Side-chain changes in a minibinder against ribosomal protein uL13

The target is large ribosomal subunit protein uL13 from the Microgenomates group.

Target sequence: MTKVTETTRSIKGAEIVRKWHLIDAQNAILGRTVSKITTLLQGKHKRTYVPYLDGGDNIVLINAAQIKVTGNKGSQKEYDSYSGFPGGRTVRTFDELMKISPEKVIRSAVSGMLPKNKHRDQRLARLFIFDDEKHPYADKIEVSETKSE

Starting 69-residue minibinder: HLSEEEKKKLAEKIYREFLEKNGLKPKDYMTEDQALELLMLMNEAFKEKGVDPEEFFEFFYDFMKSIFQ

Folding the sequences together gives this model.
Amino acid sequence: MTKVTETTRSIKGAEIVRKWHLIDAQNAILGRTVSKITTLLQGKHKRTYVPYLDGGDNIVLINAAQIKVTGNKGSQKEYDSYSGFPGGRTVRTFDELMKISPEKVIRSAVSGMLPKNKHRDQRLARLFIFDDEKHPYADKIEVSETKSE
Amino acid sequence: HLSEEEKKKLAEKIYREFLEKNGLKPKDYMTEDQALELLMLMNEAFKEKGVDPEEFFEFFYDFMKSIFQ
């Protein structure tokens, strides 16, 4: 008795091309920046977007320490006295949290905006955050920006 | 789109559940990791309710200040 197995139609691996985006957080607004990162990490900006494939891009965010919560907030000097916290690292305000670890704030915010599915961790892994302008991905960004030629 | 009252109710619910999960009492100081967890939980819930990220962070900024008032 010959068994006929239906050929499983694999989803064509259209060659997934992951671009590299540079985002400068200097004077950027946190909510808008997180929204942009989330879209790029999901690949929702691409015409070829499908929900079951992870076609998202790589993101390099620089100057994360300078990101602003809003246009007017986060620049106030509400604690310009020396109010450093002792050991035990507790926080009372969002400004304090941003001062301690802007990378963790941005990563946590992006995590909260990404769908909770099997792609979330690998999407977060393509987010590279740097407190200042120095990063090791200049070559990858340069190649990605010239691919249209 | 949530009203300010609806945002406040949602935030208070999430904060109360967060306190219970972490063994915290109202007005207890949070560690960095606990504050990041609260941020993620509220951002996720507000996104589900259709609140845009800018509106959420404006609210959350004021919410964190208000916890200890």

All structures and binding changes described here are computed predictions, not experimental observations.

After Y29H, E32W and F68Q, the binder is predicted to hold the target more loosely than the reference, which for now is the starting design. Glu32, at the start of helix 2, had a salt bridge to the target's Lys104 and a backbone hydrogen bond to Arg89. Tryptophan gives up both to lie against Val91, Leu97 and Ile100. The binder's His29 and Gln68 keep their predecessors' partners, and no one change can be blamed.

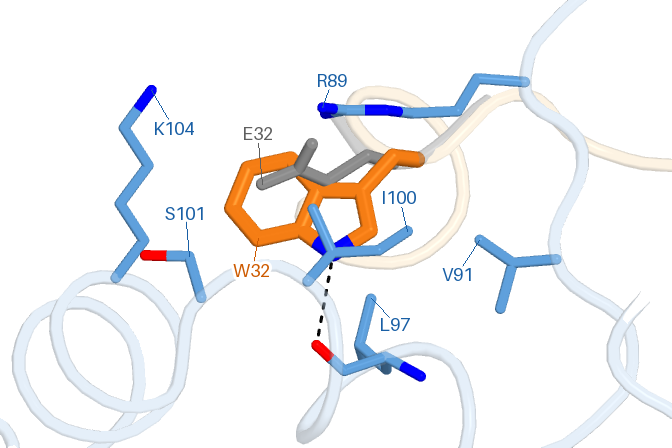
E32W, with the old side chain in gray, the new one in orange, and target residues including Leu97, Ile100 and Lys104 in blue. Throughout, dashed lines are the polar contacts of just the one model drawn; the description keeps to bonds found in a majority of the models.

The modeled complex suggests that P53Y greatly loosens binding. The binder's Pro53, in helix 3, fits against the target's Gly31 and Met113, whereas the mutant cannot be placed reliably. A tyrosine ring is probably too large for so close an approach.

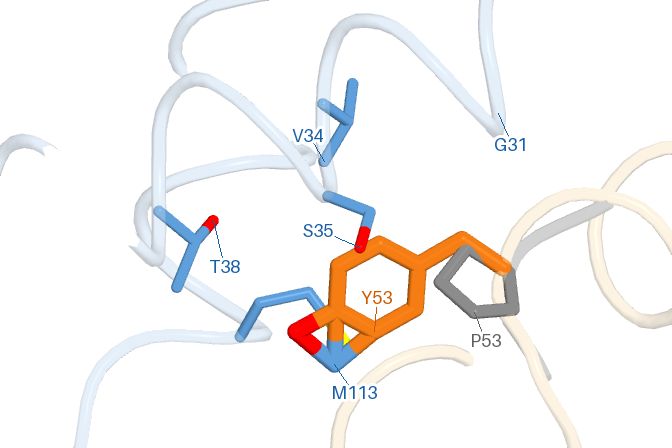
P53Y beside the target's Gly31, Val34 and Met113.

The binder with F60Q is predicted to underperform the reference badly. Phe60, in helix 3, rests against the target's Phe94, and glutamine finds no lasting partner. The binder's Leu39 trades Val105 for Phe94, but that apparently cannot replace the aromatic pairing.

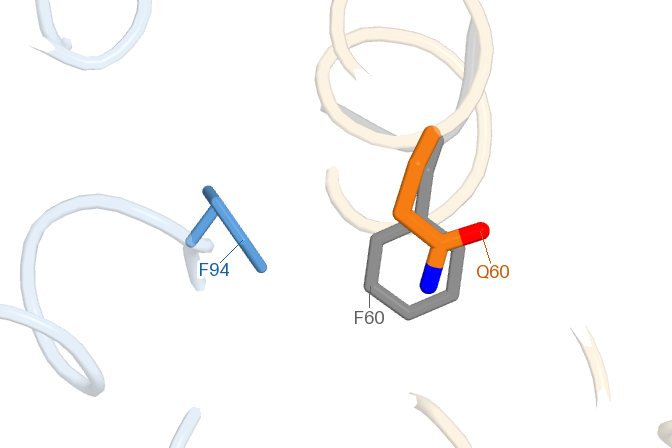
F60Q and the target's Phe94.

It would seem that E32I, E44P and F57I leave computed affinity far lower. No dependable pose emerges, so I can only infer why. Proline probably disrupts helix 2 while removing Glu44's salt bridge to the target's Lys116. Isoleucine may also fill in poorly for Phe57, whose ring reaches from helix 3 to the target's Leu30, Gly31, Phe94 and Ala109.

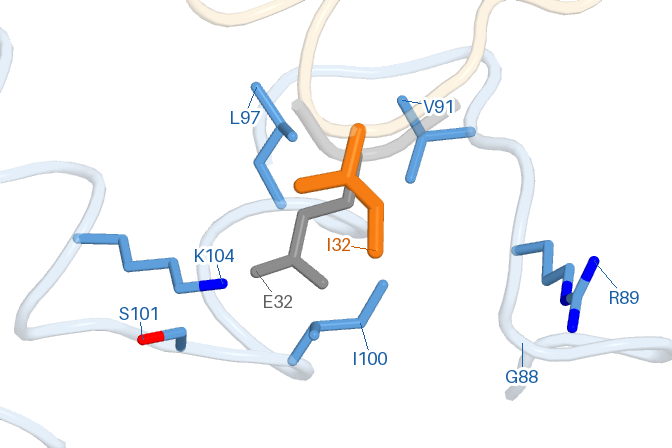
E32I among the target's Arg89, Leu97, Ile100 and Lys104.

With F68W, predicted binding stays put. At the end of helix 3, tryptophan lies against the target's Arg92 as phenylalanine did and adds a hydrogen bond to its backbone. Losses elsewhere, including the salt bridge from the binder's Asp62 to Lys73, may offset this. The reference is unchanged.

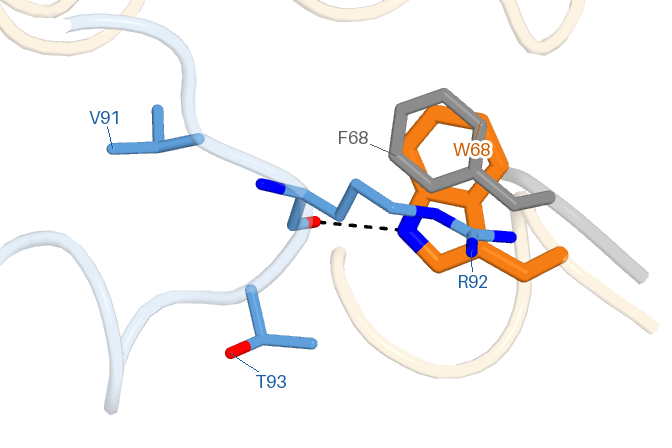
F68W alongside the target's Val91, Arg92 and Thr93.

If E44D, D62S and K65D are introduced, binding is expected to weaken. The shorter Asp44 still pairs with the target's Lys116 but no longer lies along it. In helix 3, Ser62 forfeits the salt bridge to Lys73, while Asp65 gains a hydrogen bond to the target's Ser75. The exchange seems unprofitable overall.

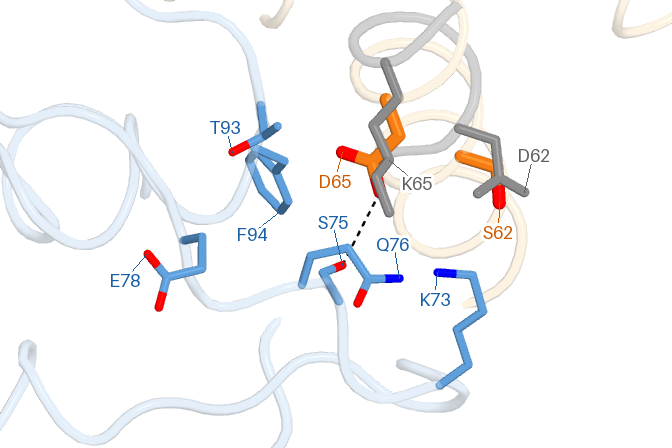
K65D and D62S near the target's Lys73, Ser75 and Thr93.

After E54A, F57A and F68V, the modeled binder holds on far more loosely than the reference and has no trustworthy pose. All three shorten side chains of helix 3. Alanine cannot reproduce Glu54's salt bridge to the target's Arg32 or fill the space of Phe57, so this helix plausibly loses its footing.

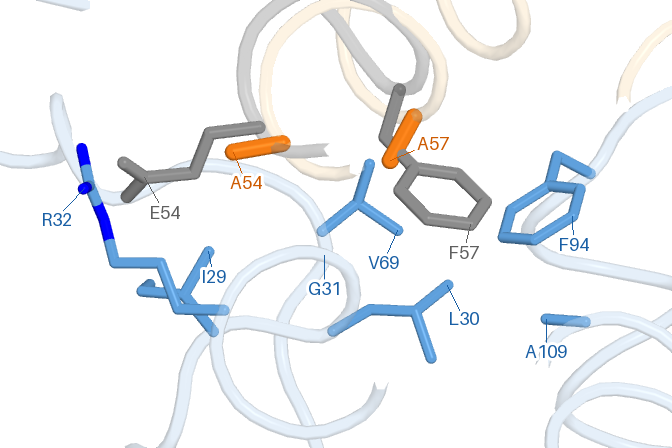
F57A and E54A facing the target's Leu30, Gly31, Arg32 and Phe94.

The modeled complex suggests that F68Y does not change binding. Tyrosine keeps the contact with the target's Arg92, so the aromatic rings appear interchangeable here, and phenylalanine stays. The binder's Asp62 again lets go of Lys73 without a net penalty, hinting that this salt bridge is dispensable.

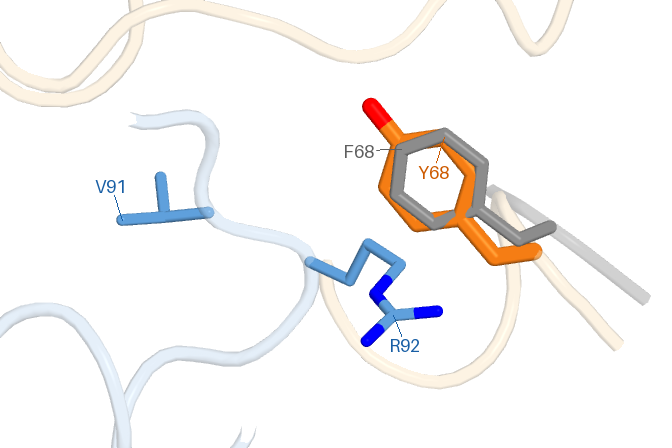
F68Y next to the target's Val91 and Arg92.

The binder with E32W, F57V and Y61H falls far short of the reference in the prediction, and its placement is uncertain. The changes remove Tyr61, which hydrogen-bonds from helix 3 to the target's Asp95, and again shrink Phe57. An earlier mutant carrying Trp32 kept its pose, so I suspect the helix 3 changes.

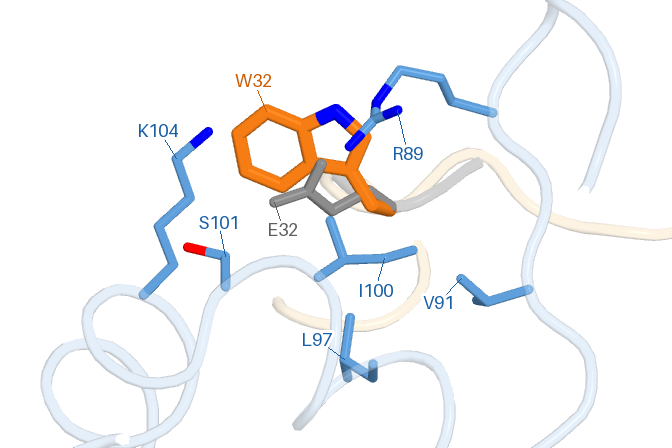
E32W laid onto the earlier design's pose, near the target's Val91, Leu97 and Ile100.

It would seem that E32V leaves predicted affinity higher. Valine gives up glutamate's links to the target's Lys104 and Arg89 and settles against Ile100, while the binder's Leu39 picks up Phe94. A compact nonpolar group appears to suit this hydrophobic patch better than a charge. Isoleucine and tryptophan came only with other changes, so they cannot be compared fairly. This mutant becomes the reference.

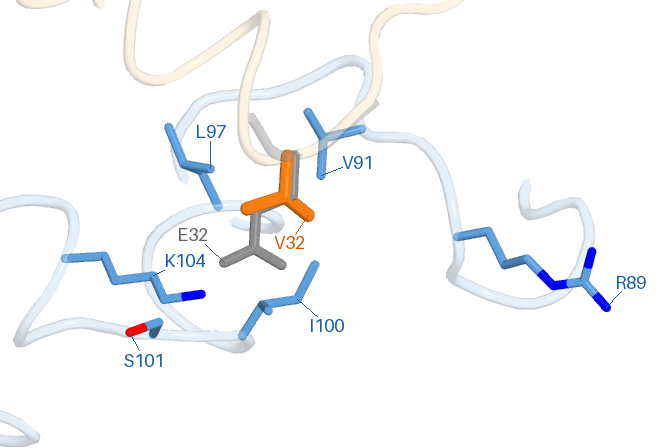
E32V with the target's Arg89, Ile100 and Lys104.

With A35L, M40F and K47R, all in helix 2, computed binding goes down. Leu35 reaches the target's Val91, Phe40 adds Gly112, and Arg47 stays on Met113. However, the binder's Leu36 loses Ser108, and Leu39 loses Phe94 and Val105. The added bulk may be propping the helix away from the surface.

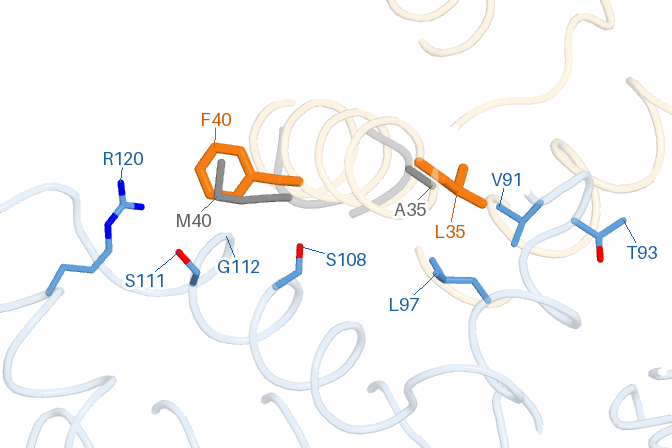
M40F and A35L against the target's Val91, Leu97, Ser111 and Gly112.

If M30Q, E44D and E54L are introduced, binding is expected to weaken sharply. The model settles on no convincing complex. Met30, in the binder's loop, bonds to the target's Val91 through its backbone, which glutamine could also do, and Asp44 has kept a pose before. My suspicion falls on Leu54, which cannot pair with the target's Arg32.

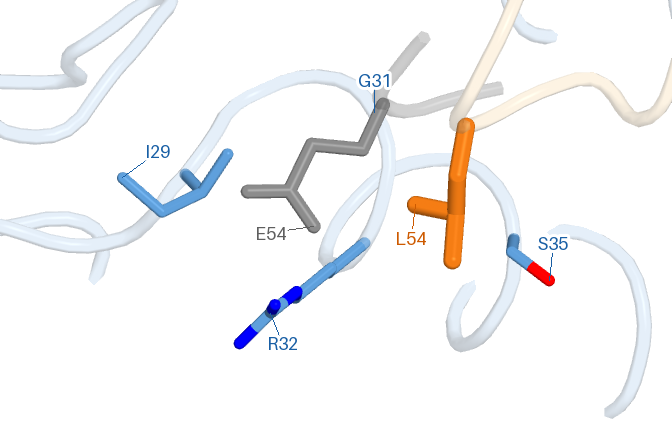
E54L near the target's Ile29, Gly31 and Arg32.

After M40A, the binder is predicted to hold on more loosely than the reference. Methionine lies against the target's Ser111, whereas alanine only grazes Ser108. The binder's Leu36 and Glu44 also lose contacts, with Ser108 and Gly112 respectively. A bare methyl group seems to offer this stretch of target helix too little.

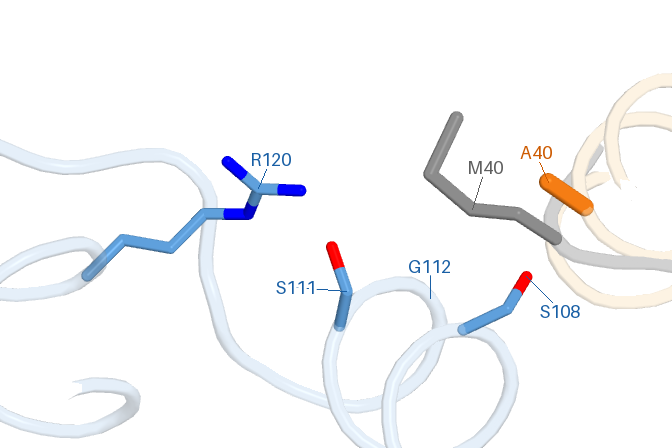
M40A opposite the target's Ser108, Ser111 and Gly112.

The modeled complex suggests that E44D, M64Y and K65Y loosen binding a great deal. Asp44 retains only its salt bridge to the target's Lys116. In helix 3, Tyr64 loses methionine's contact with Phe94, while Tyr65 reaches the target's Tyr79. The whole binder shifts, perhaps to accommodate the adjacent rings, and its Glu54 leaves the target's Ile29.

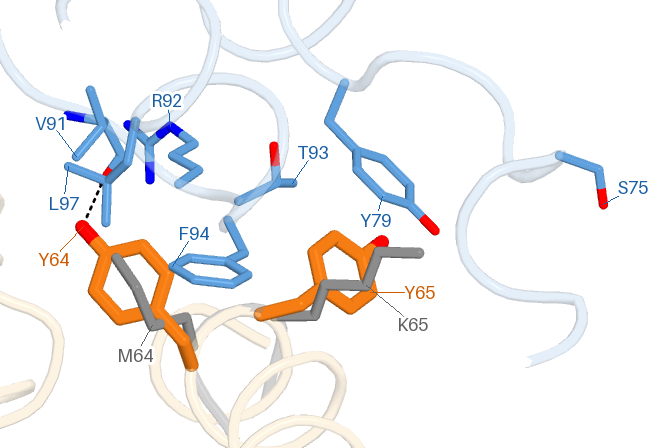
M64Y and K65Y among the target's Tyr79, Thr93 and Phe94.

The binder with I14V, E44Q and Y61K is predicted to outbind the reference. Lys61 turns tyrosine's hydrogen bond to the target's Asp95 into a salt bridge and also lies against Phe94. Gln44 stays on Gly112 and Lys116 without its charge, and Val14, in helix 1, is off the interface. The binder's Tyr29 also gains a hydrogen bond to Arg92. The new charge pair is an attractive explanation but is not isolated, and all three changes enter the reference.

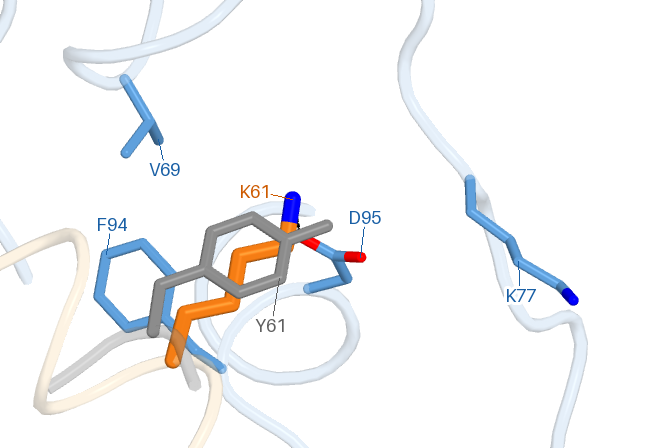
Y61K with the target's Val69, Phe94 and Asp95.

It would seem that L36F, M40A and E54R leave modeled affinity much lower. Phe36, in helix 2, loses leucine's contact and backbone hydrogen bond with the target's Ser108, and Ala40 repeats a change that was unfavorable alone. Arg54 puts a positive charge beside the target's Arg32, probably turning attraction into repulsion. A new salt bridge from the binder's Asp33 to Lys104 does not make up the difference.

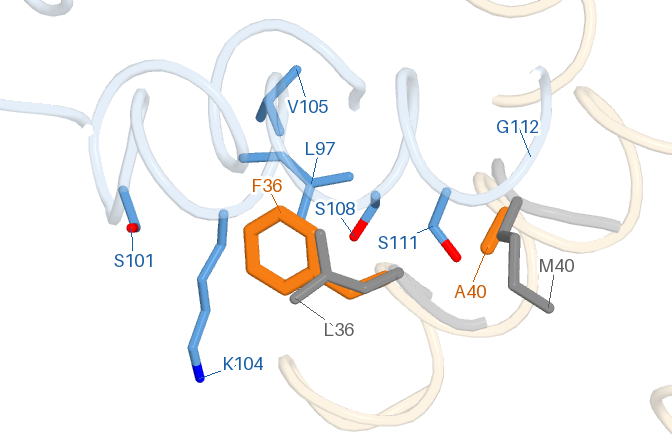
L36F and M40A along the target's Lys104, Val105, Ser108 and Ser111.

With N43M, K61R and F68N, predicted binding goes up. In helix 2, Met43 exchanges a hydrogen bond to the backbone of the target's Ala109 for broader contact with Ala109, Gly112 and Met113. Arg61 keeps Asp95 and Phe94, and its guanidinium adds a hydrogen bond to the target's Tyr79. Asn68 stays beside Arg92 and bonds to its backbone. Any of these could contribute, and this mutant becomes the reference.

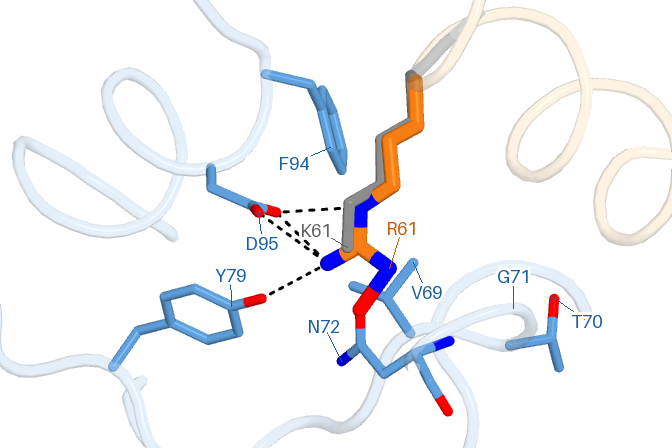
K61R among the target's Tyr79, Phe94 and Asp95.

If T31Q, M40S and Q44G are introduced, binding is expected to stay about the same. Gln31, in the binder's loop, hardly engages the target, much like threonine, and Gly44 gives up Lys116. Ser40 hydrogen-bonds to the backbone of the target's Ser108 and Gly112, which alanine's side chain could not do, and this may compensate for the lost bulk. The changes are not kept.

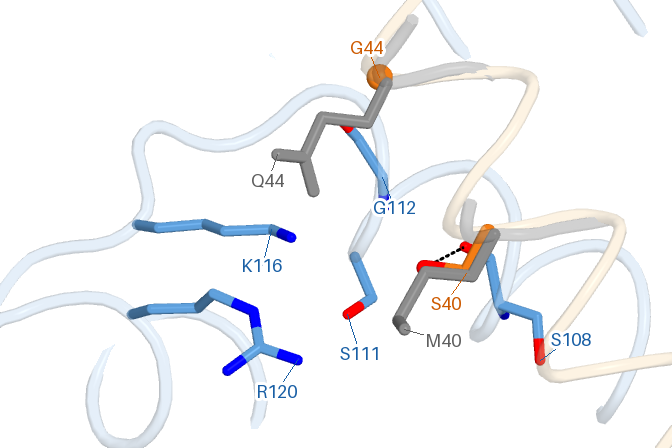
M40S and Q44G by the target's Ser108, Gly112 and Lys116.

The best design therefore carries I14V, E32V, N43M, E44Q, Y61R and F68N. It is predicted to bind far better than the starting design, with a confidently modeled interface.

Final sequence: HLSEEEKKKLAEKVYREFLEKNGLKPKDYMTVDQALELLMLMMQAFKEKGVDPEEFFEFFRDFMKSINQ

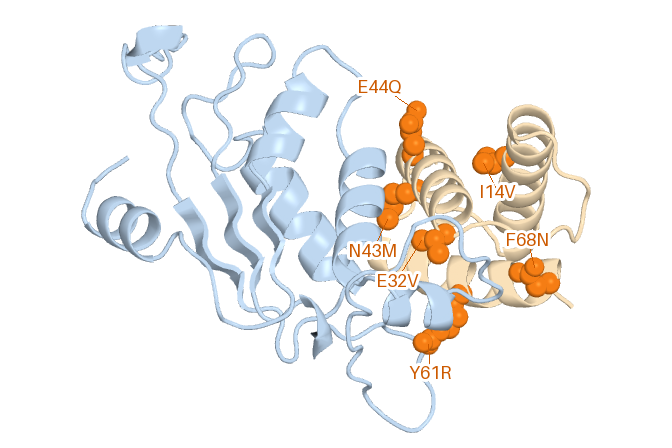
The whole final complex, with the target pale blue, the binder pale orange, and side chains that differ from the start as orange spheres.

The predictions favor a nonpolar core with well-placed charges around it. On the binder's helix 3, that means aromatic Phe57 and Phe60 against the target's Phe94, with Met64 beside them and a compact Pro53 against Gly31 and Met113. Binder position 54 seems to need an acid for the target's Arg32, and position 61 a long basic side chain for Asp95. Position 68 accepts several rings, and asparagine in the best design.

On helix 2, the models favor a small hydrophobic residue at 32 against the target's Ile100, Ala35 against Leu97, leucines at 36 and 39, and methionine at 43 over Ala109 to Met113. Position 40 does well with methionine, or perhaps a hydrogen-bonding serine, and 44 needs no charge. The binder's loop adds hydrogen bonds to the target's Val91 and Arg92.

The clearest things to avoid are tyrosine at 53, glutamine at 60 and alanine at 40, each predicted to weaken binding alone. From combined changes only, the predictions also argue against shrinking Phe57, removing or reversing the charge at 54, putting proline into helix 2, and crowding positions 35, 36, 40, 64 and 65 with larger side chains.